Client: How does a small binder grip a site made mostly of loops, where greasy side chains lie among charges and exposed backbone? The target is a DUF4399 domain-containing protein from Gammaproteobacteria.

Target sequence: MQKILLSLALFSLQIFSLELSPGLSNASVYFISPLNNQVVENKFIVKFGLKDFGVAPAGIPLDGTGHHHLIIDSKLPGFDLPIPADKNHVHFGKGQTETQVVLTPGVHTLQLLLGDYRHIPHDPPIFSKRISVNVQSN

Starting minibinder: GAEEVEIDEKVKEIFKEIVEEFKQQDNFRSYEAFKAKGKYFLIVFDKDGDFSDYYIDENGELRIYASNQ

This is the structural model for those sequences.
């Protein structure tokens, strides 16, 4: 019973204006595969590269690191908010560097964007060229 | 002004309640809270690397922003 007052210690949550994590102008993120304009099956593997920057899981604040986000059939989001998570924006918050993707037949676009530990792009932002893939019918 | 300050304090209380609920779970790791573009964000991380993102919009309404669930 003597610890009741200590267990009620004040919890203070503070909210600051967003400050972007520092990027690095020579850092690059890129597709190892697929290649631009590659013909792929409707279920295929995407492999991510990162140069001159480190891969780290989400939630671990460490300068010089981030994790990949795969942008499918969409333009890059704004760089001053958390990257969306939906069918067009896939988070790899465990530091994964490859994934299986399932897409309908036709032409699709893919692009990579690095997010910091909060899923927010760096300053400067680190993103790949946008590539196209041609997805075959089953 | 005074109305904006009242919203900030209300948001802090809402986020504190959410964080306290997650702290009762064995897998809670950490949280981040910040303000950007007139919105307040809360991101809660678990030990498995999954997350739950919330925001309070300009009208003071709690929304789900994203989750990796």

Consultant: It has to cover nonpolar surface without stranding polar groups. Every structure and binding effect here is computed, not measured. Mutations are in the binder, the residues they contact are the target's, and each variant is compared with the running best, initially the starting design.

Client: Take Glu32Lys, Phe45Ala and Phe51Glu. Strand residues Glu32 and Phe45 touch Tyr117/Arg118 and Ala58/Gly59 respectively, while loop residue Phe51 meets His91 and His119.

Consultant: The modelled interaction gets much weaker, and no reliable pose emerges. Losing two rings and placing lysine near the target's Arg118 could both contribute.

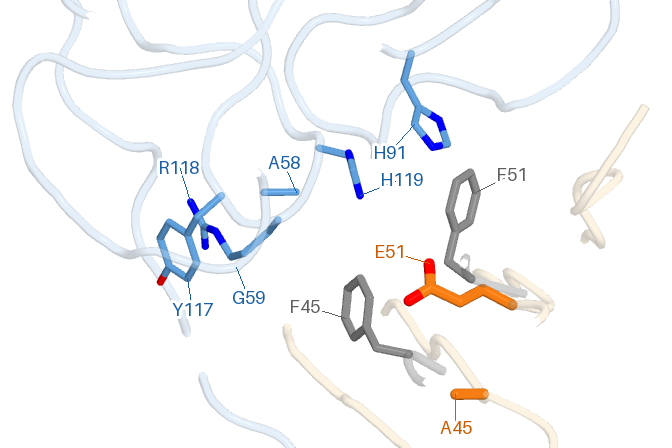
Phe45Ala and Phe51Glu near target Ala58, Gly59, His91 and His119, with old side chains gray, new ones orange and target residues blue. The close-ups each come from a single predicted structure, whose polar contacts are dashed; the discussion ignores those that don't recur across predictions.

Client: What about Glu20Val, Phe34Leu and Ala36Leu? Helical Glu20 touches Phe11; on the first strand, Phe34 contacts Leu18, Pro82 and Ile120, and Ala36 contacts Leu18.

Consultant: They weaken the modelled interaction. Val20 keeps Phe11 and Leu36 adds Leu81, but Leu34 only grazes the target. The contacts single out no cause.

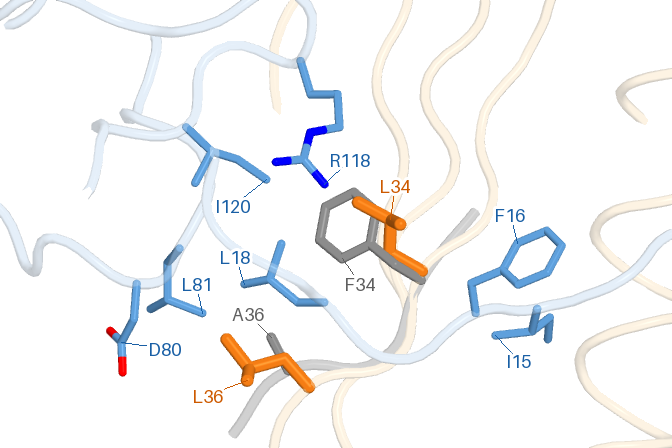
Phe34Leu and Ala36Leu near target Leu18, Leu81 and Ile120.

Client: And Phe15Met, Glu20Lys and Tyr65Leu? Helical Phe15 rests on Leu13 and Ile15, Glu20 on Phe11, and last-strand Tyr65 on Pro82, hydrogen-bonding to its backbone.

Consultant: The modelled interaction gets weaker. Met15 and Lys20 keep their partners, but Leu65 loses the hydrogen bond and most packing, suggesting that proline prefers an aromatic neighbor.

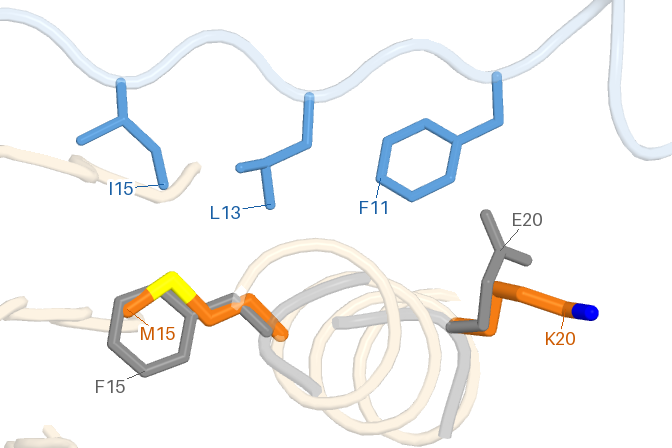
Phe15Met and Glu20Lys beside target Phe11, Leu13 and Ile15.

Client: Next are Lys35Glu, Phe51Ile and Asn59Asp. Lys35 pairs backbones with Phe16 and Leu18, Phe51 touches the two histidines, and loop residue Asn59 has no lasting contact.

Consultant: The modelled interaction is essentially unchanged. Ile51 touches Ala58 and His119, and Asp59 stays clear. Glu35 keeps the pairing, presumably because main-chain bonds need no particular charge.

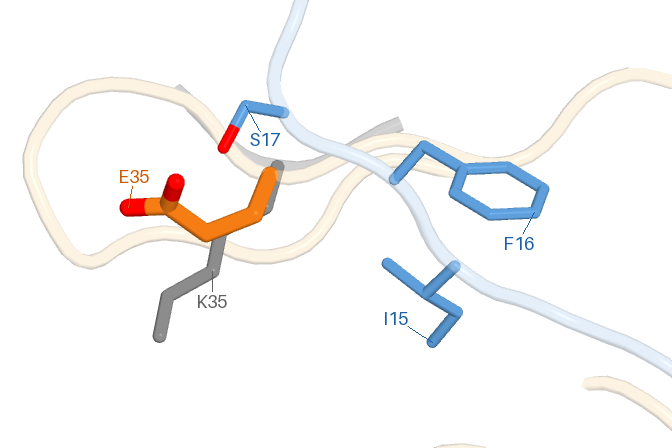
Lys35Glu beside target Ile15, Phe16 and Ser17.

Client: How do Glu32Met, Phe41Ala and Phe51Met fare? Glu32 contacts Tyr117 and Arg118, second-strand Phe41 covers Leu81 and Pro82, and Phe51 meets both histidines.

Consultant: The modelled interaction weakens sharply. Met32 loses Tyr117, Ala41 loses Leu81 and Met51 loses His91, so thinner packing may be responsible.

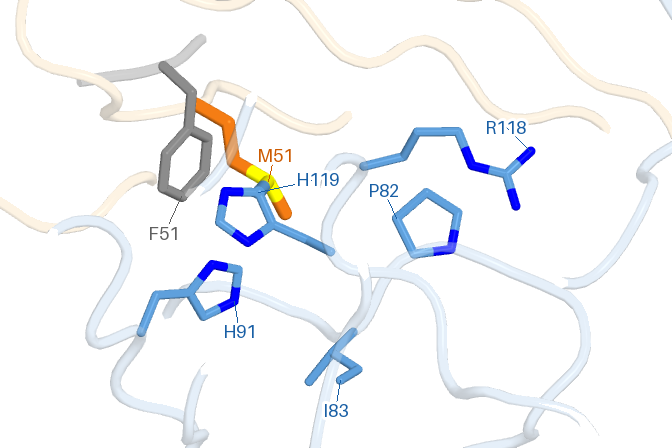
Phe51Met near target His91, Arg118 and His119.

Client: Consider Lys12Glu, Gly49His and Tyr65Trp. Helical Lys12 touches Ile15, loop residue Gly49 skims Gly93, and Tyr65 packs and hydrogen-bonds at Pro82.

Consultant: The modelled interaction gets stronger, making this the running best. Glu12 spans Leu13 to Ile15, bonding to Ile15's backbone. His49 reaches Pro57 and Ile60 and bonds to Ala58's backbone. Trp65 adds Leu81 while keeping the Pro82 bond. Each broadens contact, so any could contribute.

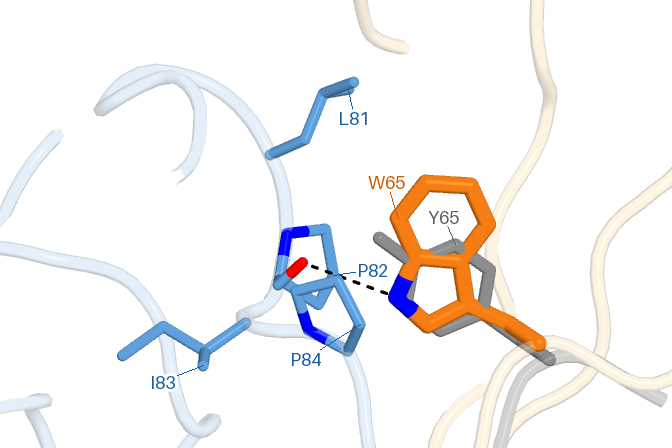
Tyr65Trp beside target Leu81 and Pro82.

Client: From there, what of Glu32Gln, Phe34Trp and Phe45Gln? Glu32 touches Tyr117 and Arg118; Phe34 touches Leu18, Pro82 and Ile120; Phe45 touches Ala58, Gly59 and His119.

Consultant: A much weaker modelled interaction results. Yet Gln32 keeps its partners, Trp34 adds Arg118, and Gln45 bonds to the Gly59 and Tyr117 backbones. Those gains may not repay the lost charge and the ring at 45.

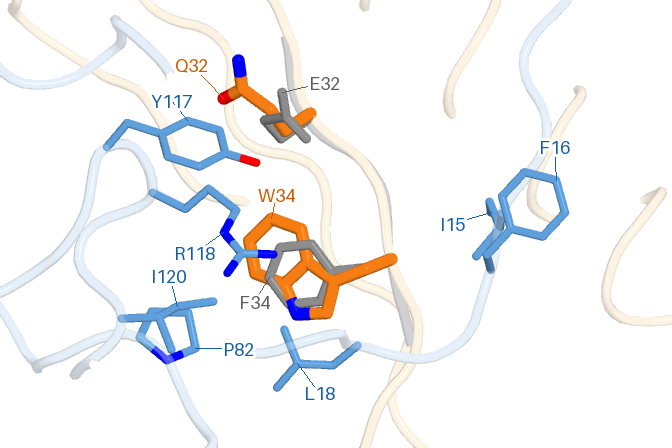
Phe34Trp and Glu32Gln near target Leu18, Tyr117 and Arg118.

Client: Then Asp8Lys, Phe51Leu and Ala66Ser? Helical Asp8 has no stable partner, Phe51 contacts Ala85 and both histidines, and strand residue Ala66 touches Ala85.

Consultant: The modelled interaction holds about steady. Lys8 bonds to Ile15's backbone, Leu51 meets Ala58, Arg118 and His119, and Ser66 loosens from Ala85. Gains and losses may cancel.

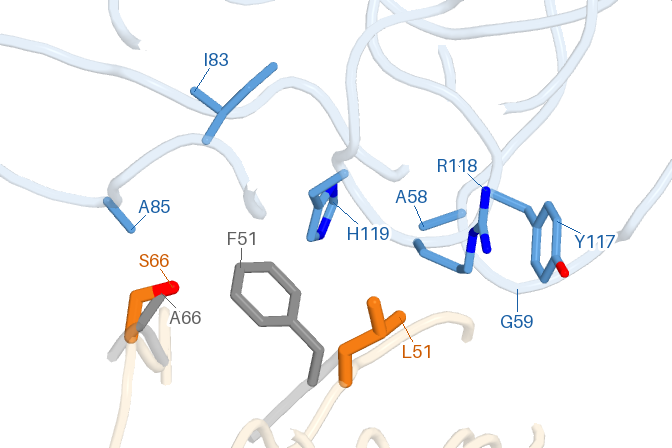
Phe51Leu and Ala66Ser near target Ala85, Arg118 and His119.

Client: What happens with Lys23Val, Tyr31Val and Glu32Asp? Helical Lys23 brushes Phe11, strand residue Tyr31 covers Phe11 and Leu13, and Glu32 meets Tyr117 and Arg118.

Consultant: The modelled interaction gets weaker. Asp32 hydrogen-bonds to Tyr117 and keeps Arg118, but neither valine holds a contact. Valine is probably too short to replace Tyr31.

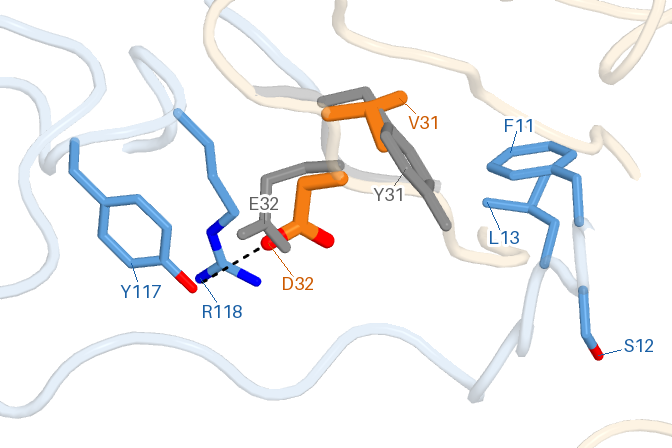
Glu32Asp and Tyr31Val near target Phe11, Leu13, Tyr117 and Arg118.

Client: And Phe15Val, Glu32Gln and Ala33Val? Phe15 contacts Leu13 and Ile15, Glu32 its usual pair, and strand residue Ala33 touches Leu13.

Consultant: These leave the modelled interaction far weaker. Val15 loses Ile15, Val33 shifts onto it, and Gln32 keeps its partners. Disturbed packing and the missing charge are both plausible causes.

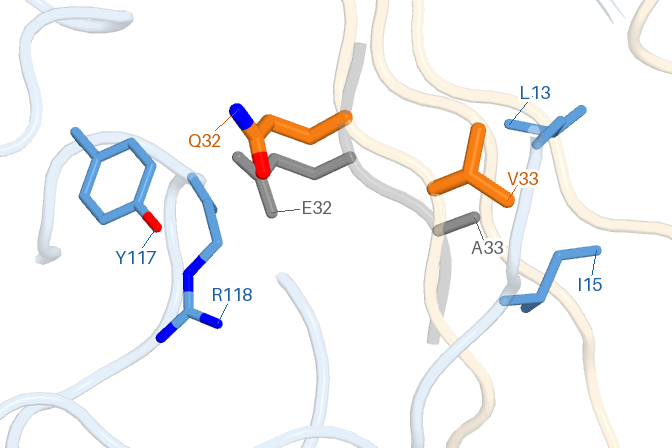
Glu32Gln and Ala33Val near target Leu13, Ile15 and Arg118.

Client: Take Phe45Lys, Asp53Gln and Ala66Glu. Phe45 covers Ala58, Gly59 and His119, third-strand Asp53 skims Pro82 and His119, and Ala66 touches Ala85.

Consultant: The modelled interaction gets considerably weaker. All three replacements make only glancing contact. Flexible, charged lysine likely substitutes poorly for a flat ring against the target's Gly59.

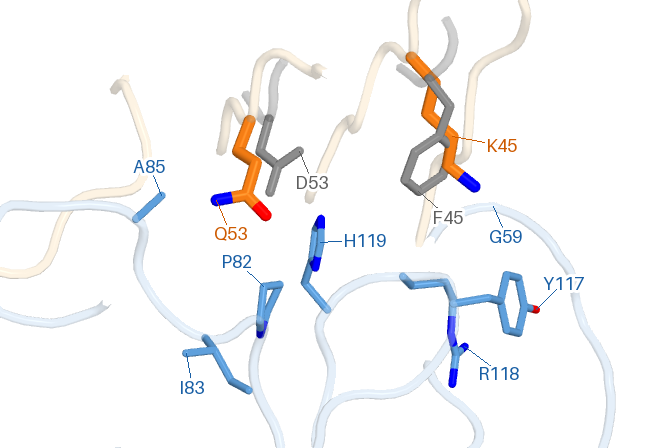
Phe45Lys and Asp53Gln near target Gly59, Pro82 and His119.

Client: How about Glu12Asp, Val19Arg and Ala36Lys? Glu12 packs along Leu13 to Ile15 with a backbone bond, helical Val19 touches Phe11, and Ala36 touches Leu18.

Consultant: The modelled interaction weakens greatly. Lys36 adds Asp80 and Leu81, but Asp12 only brushes Phe11 and Ser12, and Arg19 loses contact. The binder's helix seems to lose its grip on this greasy stretch.

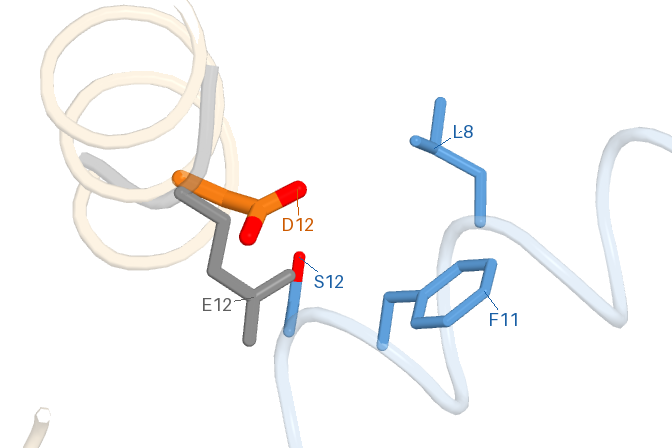
Glu12Asp near target Leu8, Phe11 and Ser12, with the old binder overlaid on the new pose.

Client: Now Glu12Val, Lys35Phe and Trp65Val. Glu12 lies along Leu13 to Ile15, Lys35 touches Ile15 besides pairing backbones, and Trp65 covers Leu81 and Pro82.

Consultant: A weaker modelled interaction follows. Phe35 keeps the pairing, but Val12 hardly reaches Leu13 and Ile15, and Val65 disengages. Both valines are probably too small.

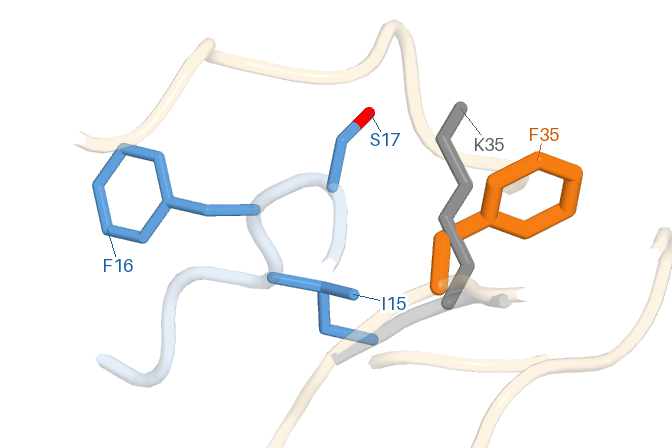
Lys35Phe beside target Ile15, Phe16 and Ser17.

Client: What do Ser30Ala, Phe34Ile and Tyr40Phe do? These strand residues respectively skim Gly59, contact Leu18, Pro82 and Ile120, and touch Ile15.

Consultant: The modelled interaction hardly changes. Ala30 loses contact, Ile34 touches only lightly, and Phe40 keeps Ile15. The ring at 34 and hydroxyl at 40 look dispensable, though new contacts from the binder's N-terminus may compensate.

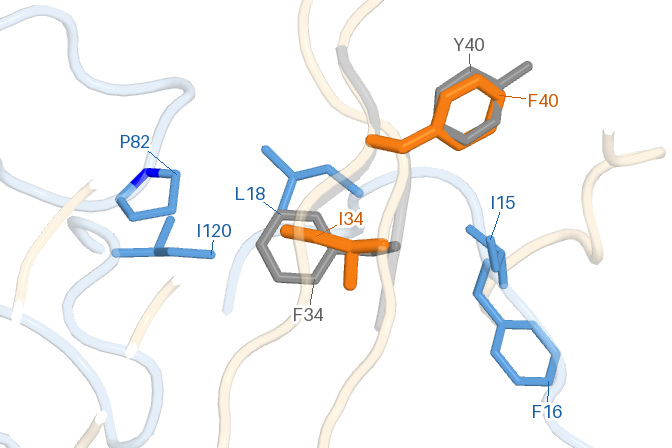
Phe34Ile and Tyr40Phe near target Ile15, Leu18 and Ile120.

Client: And Glu12Met, Glu20Leu and Tyr40Met? Glu12 spans Leu13 to Ile15, Glu20 touches Phe11, and Tyr40 touches Ile15.

Consultant: The modelled interaction stays about level. Met12 retains only Leu13 and Met40 grazes Ile15, while Leu20 adds Ser7 and Leu8, perhaps offsetting those losses.

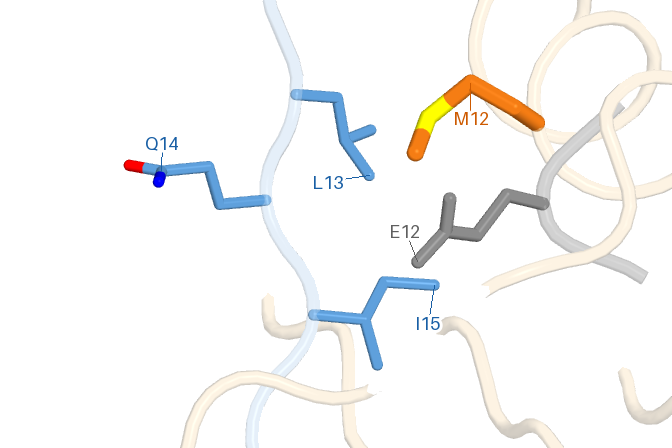
Glu12Met beside target Leu13, Gln14 and Ile15.

Client: What about Lys23Ile, Tyr40Ile and Phe51Thr? Lys23 brushes Phe11, Tyr40 touches Ile15, and Phe51 contacts Ala85, His91 and His119.

Consultant: The modelled interaction gets much weaker. Ile23 skims Ser7 and Ile40 keeps Ile15. Thr51 hydrogen-bonds to His119 but loses Ala85 and His91. Leucine's variant lost those too without penalty, so contacts alone don't explain this.

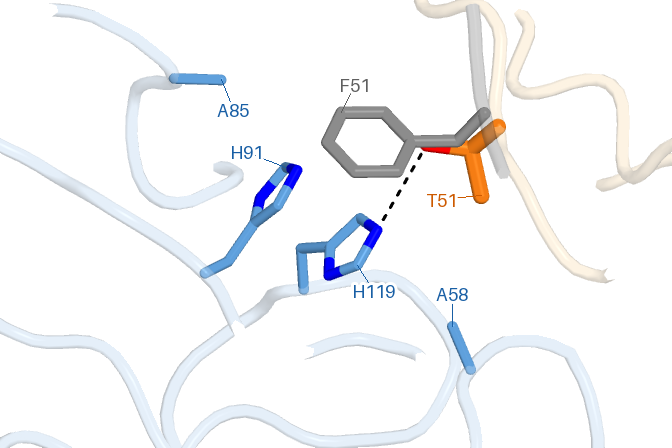
Phe51Thr near target Ala85, His91 and His119.

Client: Consider Glu12Ile, Phe34Val and Phe51Arg. Glu12 spans Leu13 to Ile15; Phe34 contacts Leu18, Pro82 and Ile120; Phe51 meets Ala85 and both histidines.

Consultant: The modelled interaction strengthens, and all three carry forward. Ile12 packs against Leu13 and Ile15, while Val34 makes only light contact. Arg51 keeps phenylalanine's partners and bonds to Ile83's backbone. Its long chain and flat, hydrogen-donating tip may suit this site, though no variant isolates it.

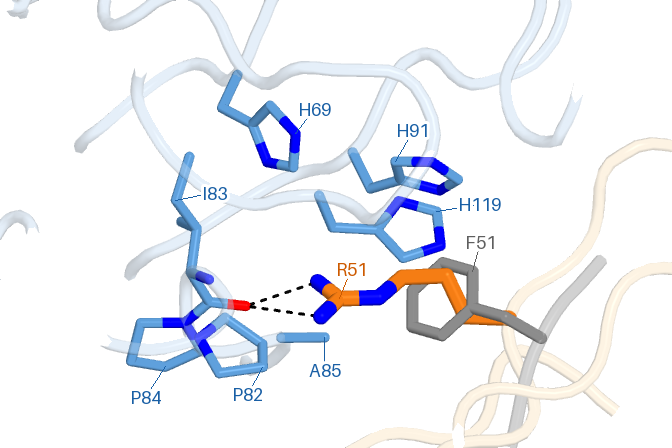
Phe51Arg among target Ile83, Ala85, His91 and His119.

Client: Which design is best overall?

Consultant: That last one, with a confidently predicted interface and a far stronger modelled interaction than the start. It carries Lys12Ile, Phe34Val, Gly49His, Phe51Arg and Tyr65Trp.

Final sequence: GAEEVEIDEKVIEIFKEIVEEFKQQDNFRSYEAVKAKGKYFLIVFDKDHDRSDYYIDENGELRIWASNQ

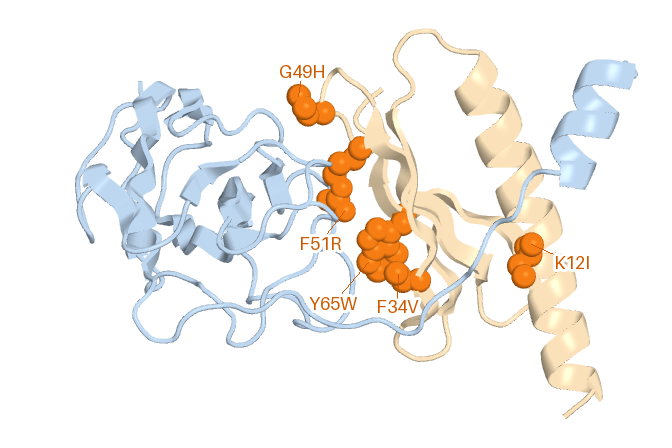
The final complex, target pale blue and binder pale orange, with changed side chains as orange spheres.

Client: So what does this target want?

Consultant: Because mutations came in groups, these preferences are inferences. The predictions favor covering the target's Phe11, Leu13 and Ile15 with binder Ile12, Phe15, Val19 and Tyr31, while binder positions 33 and 35 pair backbones with the target's Phe16 and Leu18. They favor aromatic Phe41 and Trp65 over the target's Leu81 and Pro82, Phe45 against its Gly59, and acidic Glu32 beside its Tyr117 and Arg118. The binder's His49 and Arg51 combine packing with bonds to exposed target backbone.

Binder positions 34 and 35 appear more forgiving. The predictions favor avoiding replacement of Glu32 or Phe45, shrinking the rings at 15, 31, 41 or 65, and short polar residues at 12 or 51.